Designing a helical minibinder for a DUF1659 protein

How does a small protein grip a surface with so few large side chains to hold? The site on this target, a DUF1659 domain-containing protein from Peptoniphilus, centers on a helix rich in alanine and leucine, with loops and polar groups around it. A binder has to cover the greasy parts without stripping water from polar atoms and leaving them unpartnered.

Target sequence: MDELKKSLRIVYNGGTDGHGKMLTKSQTYSGLIPEATDENLKSAANALAGLCANKMIYAEVSTVQRLK

Starting binder, 89 residues: HNEVEFAFFNKKKLKEVMKDVKKLKKKIEKNPSDKSSEDLEFILKIIKSELRRIFSELSKEFLNTDDPKEREDLKKNLRELAKIIKDFQ

Modelled complex:
Amino acid sequence: MDELKKSLRIVYNGGTDGHGKMLTKSQTYSGLIPEATDENLKSAANALAGLCANKMIYAEVSTVQRLK
Amino acid sequence: HNEVEFAFFNKKKLKEVMKDVKKLKKKIEKNPSDKSSEDLEFILKIIKSELRRIFSELSKEFLNTDDPKEREDLKKNLRELAKIIKDFQ
């Protein structure tokens, strides 16, 4: 059975390593309905990022279809 | 480790988050039967879960902090966050 779900991934600044190279950290929220709009997902990303001490760099929306 | 770290409580940032939450709730109220409202309700549940997780993390920090000044600051932050979580409903 084919299932279609969306995931919201928020990528944050993770600091720098000992050589000044930027590190990243991310959090993924999966199981979103496929009808989730980009506008609503962007609003959610902004709200969730506001709770994190790390600065958001970008948010991604991915669509996953499981093939059976 | 790639876990998101929530290191501190910032009243300004939380105020902005709560403004965004209010906007999302208004969209739901305008279109309660719309399928996009189901999406917004799910997102609000995720935000509420994150607020509770932050409260839990600050509570652990409070229990592990020995400095009286830091404990009082954490206590103030925990009280404010509890009010926000209560109002989130």

All structures and outcomes here are predictions from a model, and none has been checked in the laboratory. The starting binder meets the target mostly through its third helix, with help from the first and second. Each design makes substitutions in the template, meaning the best binder so far.

1. What happens when Leu40 to Arg is combined with Arg53 to Tyr? Both lie in the binder's third helix, where Leu40 rests against target Asn40 and Arg53 has no regular partner. The pair is predicted to be deleterious, and the variant cannot be placed reliably on the target. Forcing a charge into a packed position may be the cause, but the two substitutions cannot be judged separately.

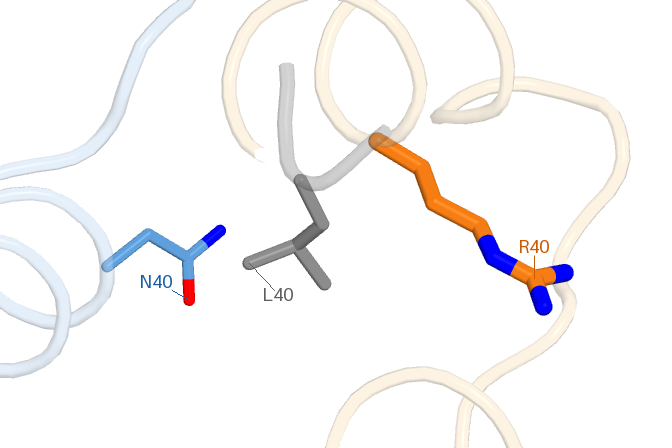
Leu40 to Arg beside target Asn40, with the variant laid onto the earlier pose, the old side chain gray, the new one orange and the target blue. Here and below, any dashes link polar atoms that lie close in one sampled model; the discussion ignores those that don't recur across predictions.

2. How does Asp39 to Pro fare? This third-helix aspartate lies against Ile33 and Ala36 in a target loop. The design is predicted to bind worse. Its position on the target is uncertain, but proline lacks both a carboxylate and a backbone NH, so it could remove polar interactions or disturb the helix.

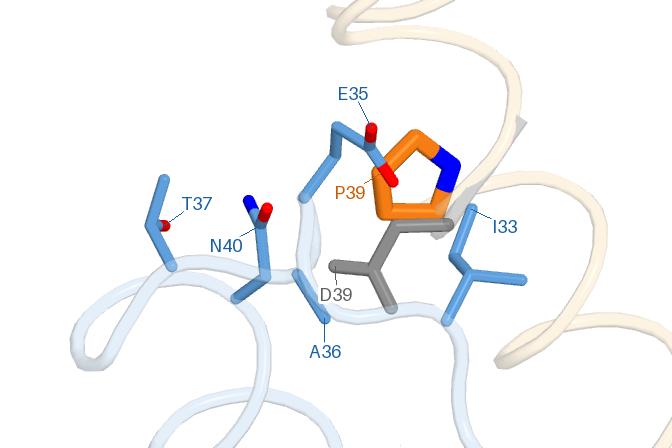
Asp39 to Pro, with target Ile33, Ala36, Thr37 and Asn40.

3. Does Phe6 to Leu, in the first helix, make a difference? The phenylalanine ring contacts target Cys52. The substitution is predicted to be neutral and is not kept. Leucine only grazes target Leu51, which suggests that the ring's contact contributes little.

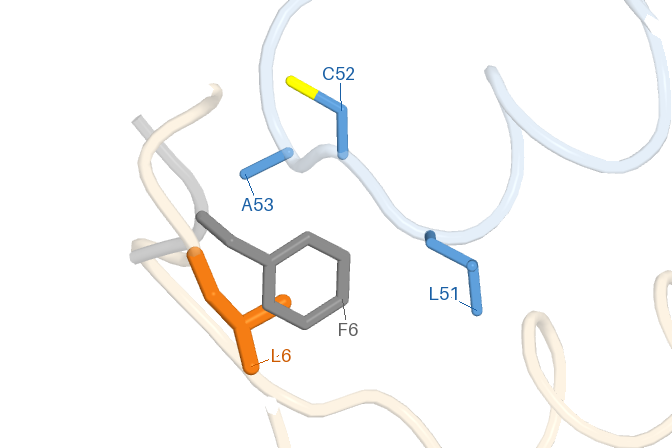
Phe6 to Leu near target Leu51, Cys52 and Ala53.

4. What does an added hydroxyl do in Phe42 to Tyr? This third-helix ring sits against Leu32 in the target loop. Predicted affinity is about the same, so the template stands. Tyrosine keeps that contact and hydrogen bonds to the backbone of target Ser30, while binder Leu24 settles against target Ser43. The new bond may only repay the cost of taking the hydroxyl out of water.

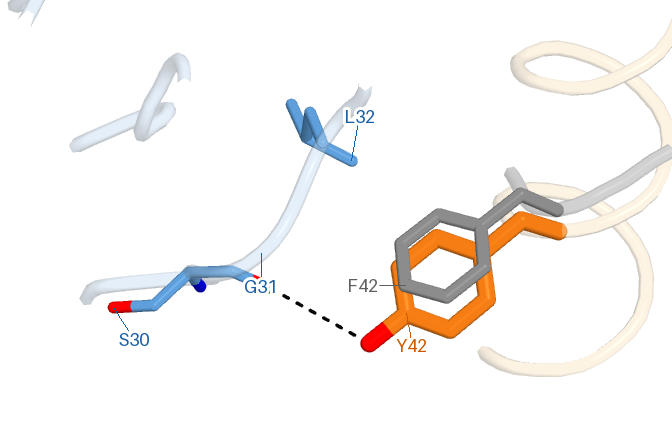
Phe42 to Tyr beside target Ser30, Gly31 and Leu32.

5. What about Asp39 to Glu together with Glu50 to Asn? In the third helix, Asp39 meets target Ile33 and Ala36, and Glu50 lies across target Tyr29 and Leu48. The result is a poorer predicted binder, with no dependable structure for the complex. Lengthening one side chain or shortening the other could spoil the fit, and either may be responsible.

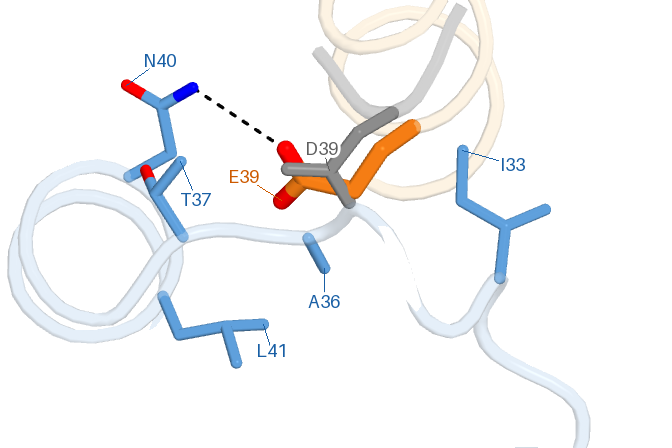
Asp39 to Glu, with target Ile33, Ala36, Thr37 and Asn40.

6. How does an aliphatic side chain compare with a ring in Phe42 to Leu? The template's phenylalanine still contacts target Leu32. This change is predicted to be neutral and is set aside. The variant's placement is too uncertain to read contacts from, though the outcome hints that the ring is dispensable.

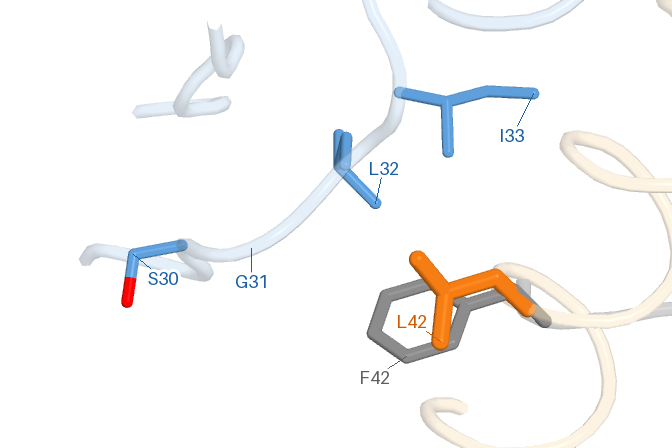
Phe42 to Leu beside the target stretch from Ser30 to Ile33.

7. What follows from Leu24 to Met in the second helix? The leucine only brushes Ser43 on the target helix. Predicted affinity increases, and this design becomes the template. Methionine packs against Ser43, probably because its longer, unbranched chain reaches further. Elsewhere, binder Val4 meets target Lys25 and binder Glu38 meets target Ile33, while binder Glu5 loses its salt bridge to Lys25.

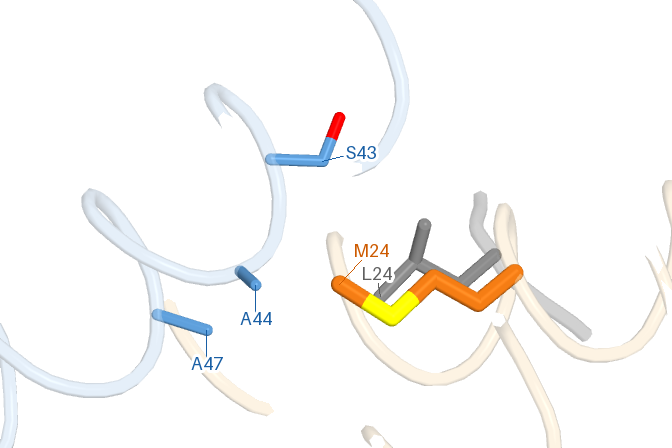
Leu24 to Met facing target Ser43, Ala44 and Ala47.

8. What is the effect of two charge-preserving substitutions, Lys13 to Arg and Asp39 to Glu? Lys13, in the second helix, skims target Gly50, Cys52 and Ala53, while Asp39 rests on target Ile33 and Ala36. The combination is computed to be strongly unfavorable, and no trustworthy complex emerges. Glutamate at binder position 39 also appears in design 5, making its extra length a suspect, but it is never tested alone.

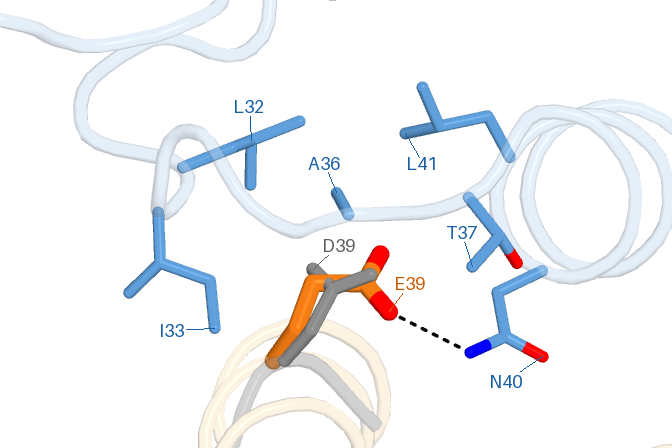
Asp39 to Glu among target Leu32, Ile33, Ala36, Thr37 and Asn40.

9. How does the binder respond to Met24 to Ser? The methionine lies against target Ser43. Predicted affinity decreases sharply, so methionine stays. The new contacts cannot be established, but serine is probably too short to span the gap, consistent with methionine also outdoing leucine here.

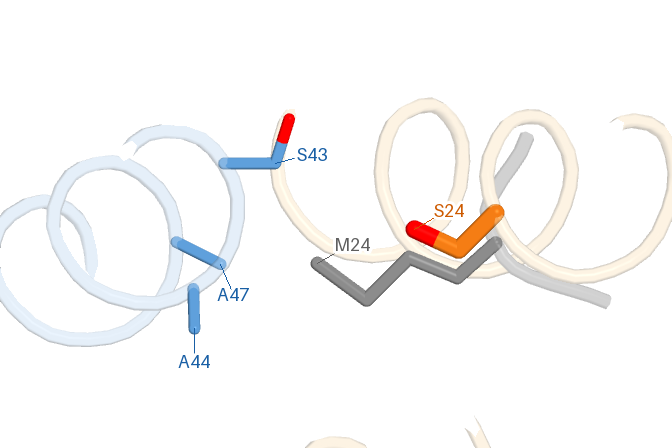
Met24 to Ser opposite target Ser43, Ala44 and Ala47.

10. What comes of removing two negative charges, through Glu3 to Asn and Asp20 to Ser? Glu3, in the binder's opening loop, lightly touches target Lys25, and second-helix Asp20 just reaches target Ala47. The pair is predicted to be beneficial, and both enter the template. Asn3 still only grazes Lys25, and Ser20 brushes target Ser43. These faint contacts do not explain the gain or show which substitution supplies it.

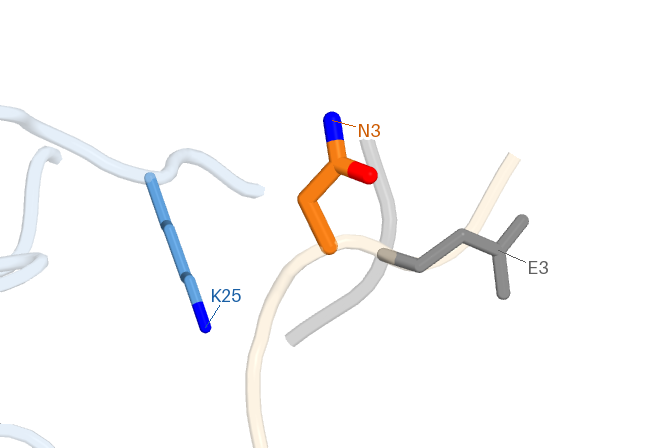
Glu3 to Asn near target Lys25.

11. What if the ring gives way to an amide, in Phe42 to Gln? In the current template, phenylalanine covers target Gly31 and Leu32. This design is predicted to bind far better and becomes the template. Glutamine still packs against Leu32 and also hydrogen bonds to the backbone of target Gly31 and Ile33. Its flexible amide can both donate and accept, and likely matches the loop in a way that leucine and the rigid tyrosine, tried on the starting template, do not.

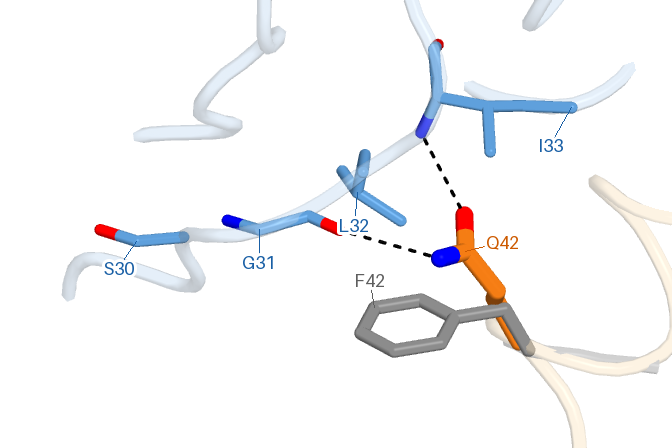
Phe42 to Gln alongside target Ser30, Gly31, Leu32 and Ile33.

12. Does Glu5 to Asn matter? This first-helix glutamate now has no lasting contact with the target. Predicted affinity is essentially unchanged, and the substitution is dropped. Asn5 forms backbone hydrogen bonds with target Ala53 and Asn54, and binder Val4 meets target Tyr12. These additions may simply replace interactions with water.

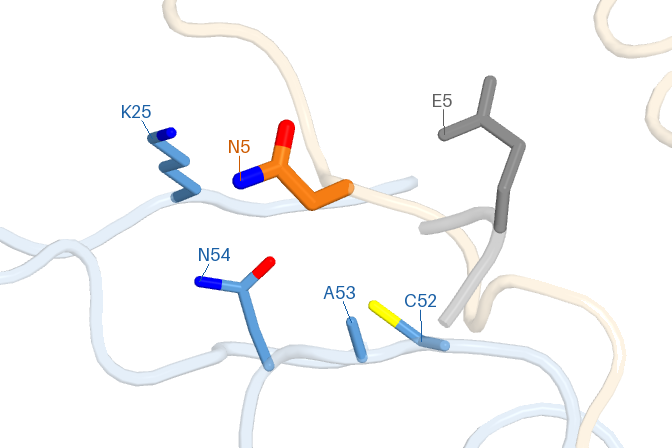
Glu5 to Asn near target Lys25, Cys52, Ala53 and Asn54, with the old binder laid onto the new pose.

13. What does a negative charge do in Ser20 to Glu? The serine makes glancing contact with target Ser43 and Ala47. The change is predicted to be neutral, so serine remains. Glutamate hardly reaches Ser43, and binder Val4 again picks up target Tyr12. This tolerance argues against charge removal at position 20 as the whole explanation for design 10.

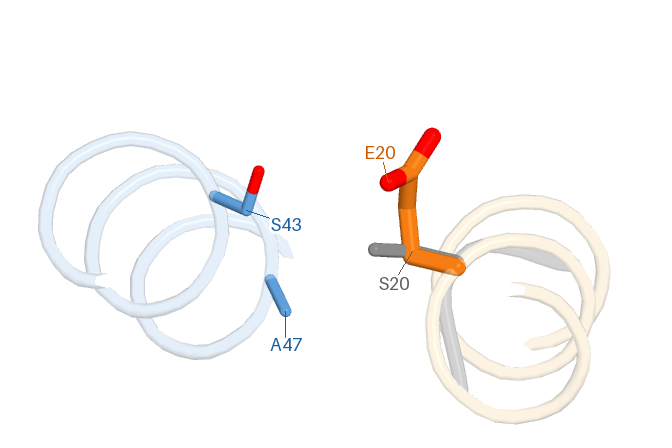
Ser20 to Glu near target Ser43 and Ala47.

14. How do Asp39 to Pro and Ile43 to Leu behave together? Asp39 now nestles against target Ile33, Ala36 and Asn40, hydrogen bonding to Asn40 and the backbone of Thr37. Binder Ile43, a helical turn along, contacts target Asn40 and Ala44. The pair is computed to be unfavorable. Proline touches target Ile33, Glu35 and Ala36, and leucine reaches target Leu32, Asn40, Leu41 and Ala44. Other contacts appear too, including a hydrogen bond from binder Lys13 to the backbone of target Cys52. Losing the aspartate's hydrogen bonds plausibly outweighs all this, in line with design 2, although the leucine may share the blame.

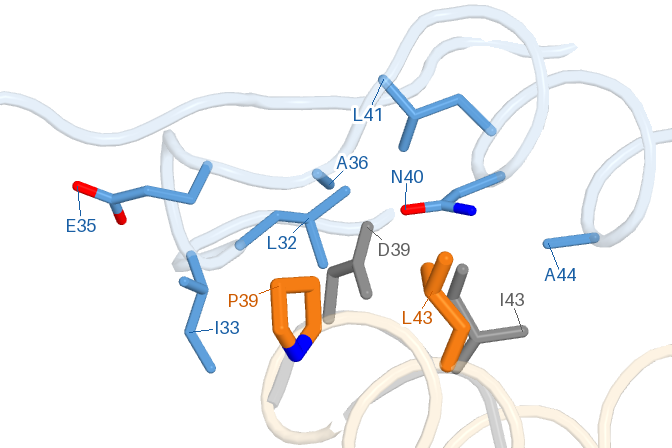
Asp39 to Pro and Ile43 to Leu, with target Leu32, Ile33, Ala36, Asn40 and Ala44.

15. Does Phe6 to Tyr change anything? By now this first-helix ring has no consistent partner on the target. The variant is predicted to bind about as well as the template and is not adopted. Tyrosine merely skims target Ala53, so, as with leucine, the position seems peripheral.

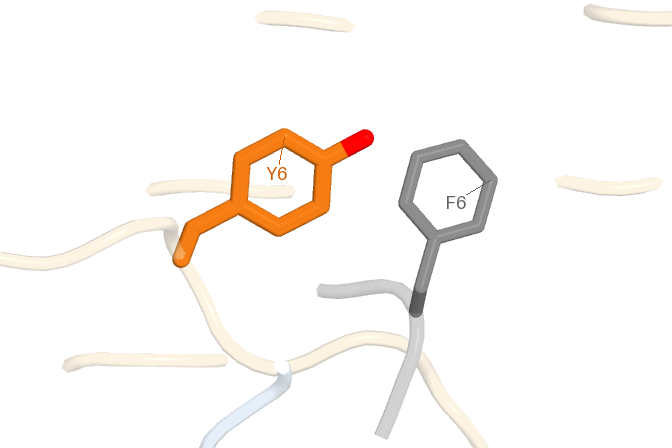
Phe6 to Tyr, with the old binder laid onto the new pose and no target residue close enough to draw.

16. What results from Asn2 to Gln plus Ala7 to Ile? Asn2, in the opening loop, makes no stable contact, and first-helix Ala7 grazes target Leu51 and Ala53. The pair is predicted to be neutral, leaving the template as it is. Gln2 stays free, and Ile7 only brushes target Leu51, Cys52 and Ala53, probably too lightly for its bulk to count.

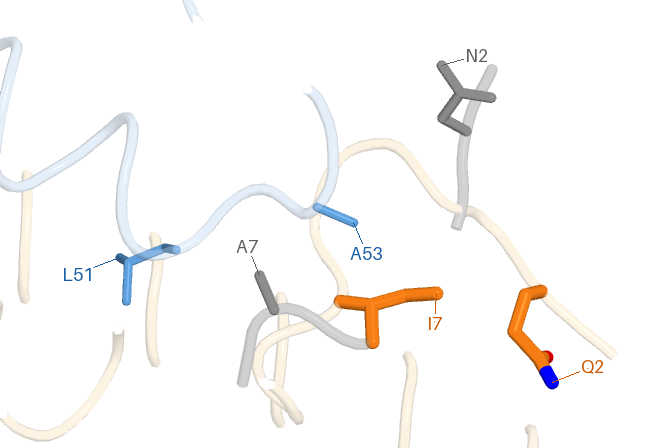
Ala7 to Ile and Asn2 to Gln, with target Leu51 and Ala53 and the old binder laid onto the new pose.

The best overall is design 11, a far better predicted binder than the start, with a confidently modelled interface. It carries Glu3 to Asn, Asp20 to Ser, Leu24 to Met and Phe42 to Gln.

Final sequence: HNNVEFAFFNKKKLKEVMKSVKKMKKKIEKNPSDKSSEDLEQILKIIKSELRRIFSELSKEFLNTDDPKEREDLKKNLRELAKIIKDFQ

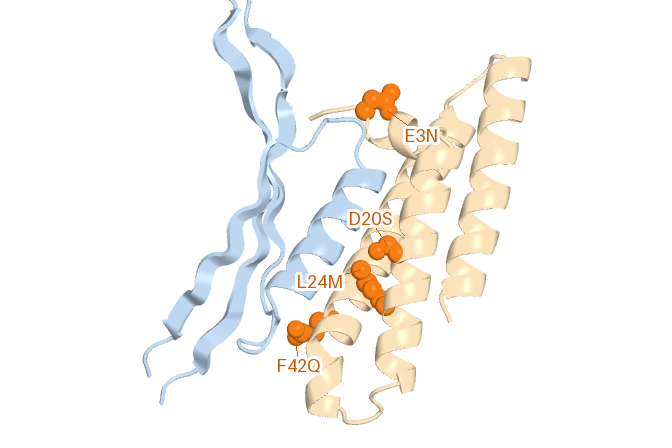
The final complex, with the target pale blue, the binder pale orange and the side chains that differ from the start as orange spheres.

The predictions favor a largely nonpolar face against the target helix. Binder Phe8, Val17, Leu51 and Ile54 gather around target Leu51. Binder Ile46, Ile47 and Glu50 cover target Leu48, and binder Leu40 and Ile43 meet target Asn40, while binder Lys27 forms a salt bridge with target Glu39. These roles come from the modelled structure, since none of those positions is varied alone. At binder position 24, the preference is for a long, flexible, nonpolar side chain that reaches target Ser43.

Along the target loop, the predictions favor well-placed hydrogen bonds: glutamine at binder position 42 for the backbone of target Gly31 and Ile33, and aspartate at position 39 for target Thr37 and Asn40. They argue against serine at binder position 24 and proline at 39, and, less certainly because these come only in pairs, against glutamate at 39, arginine at 13 or 40, leucine at 43 and asparagine at 50. The substitutions tried in the first helix make little predicted difference, even when they add contacts.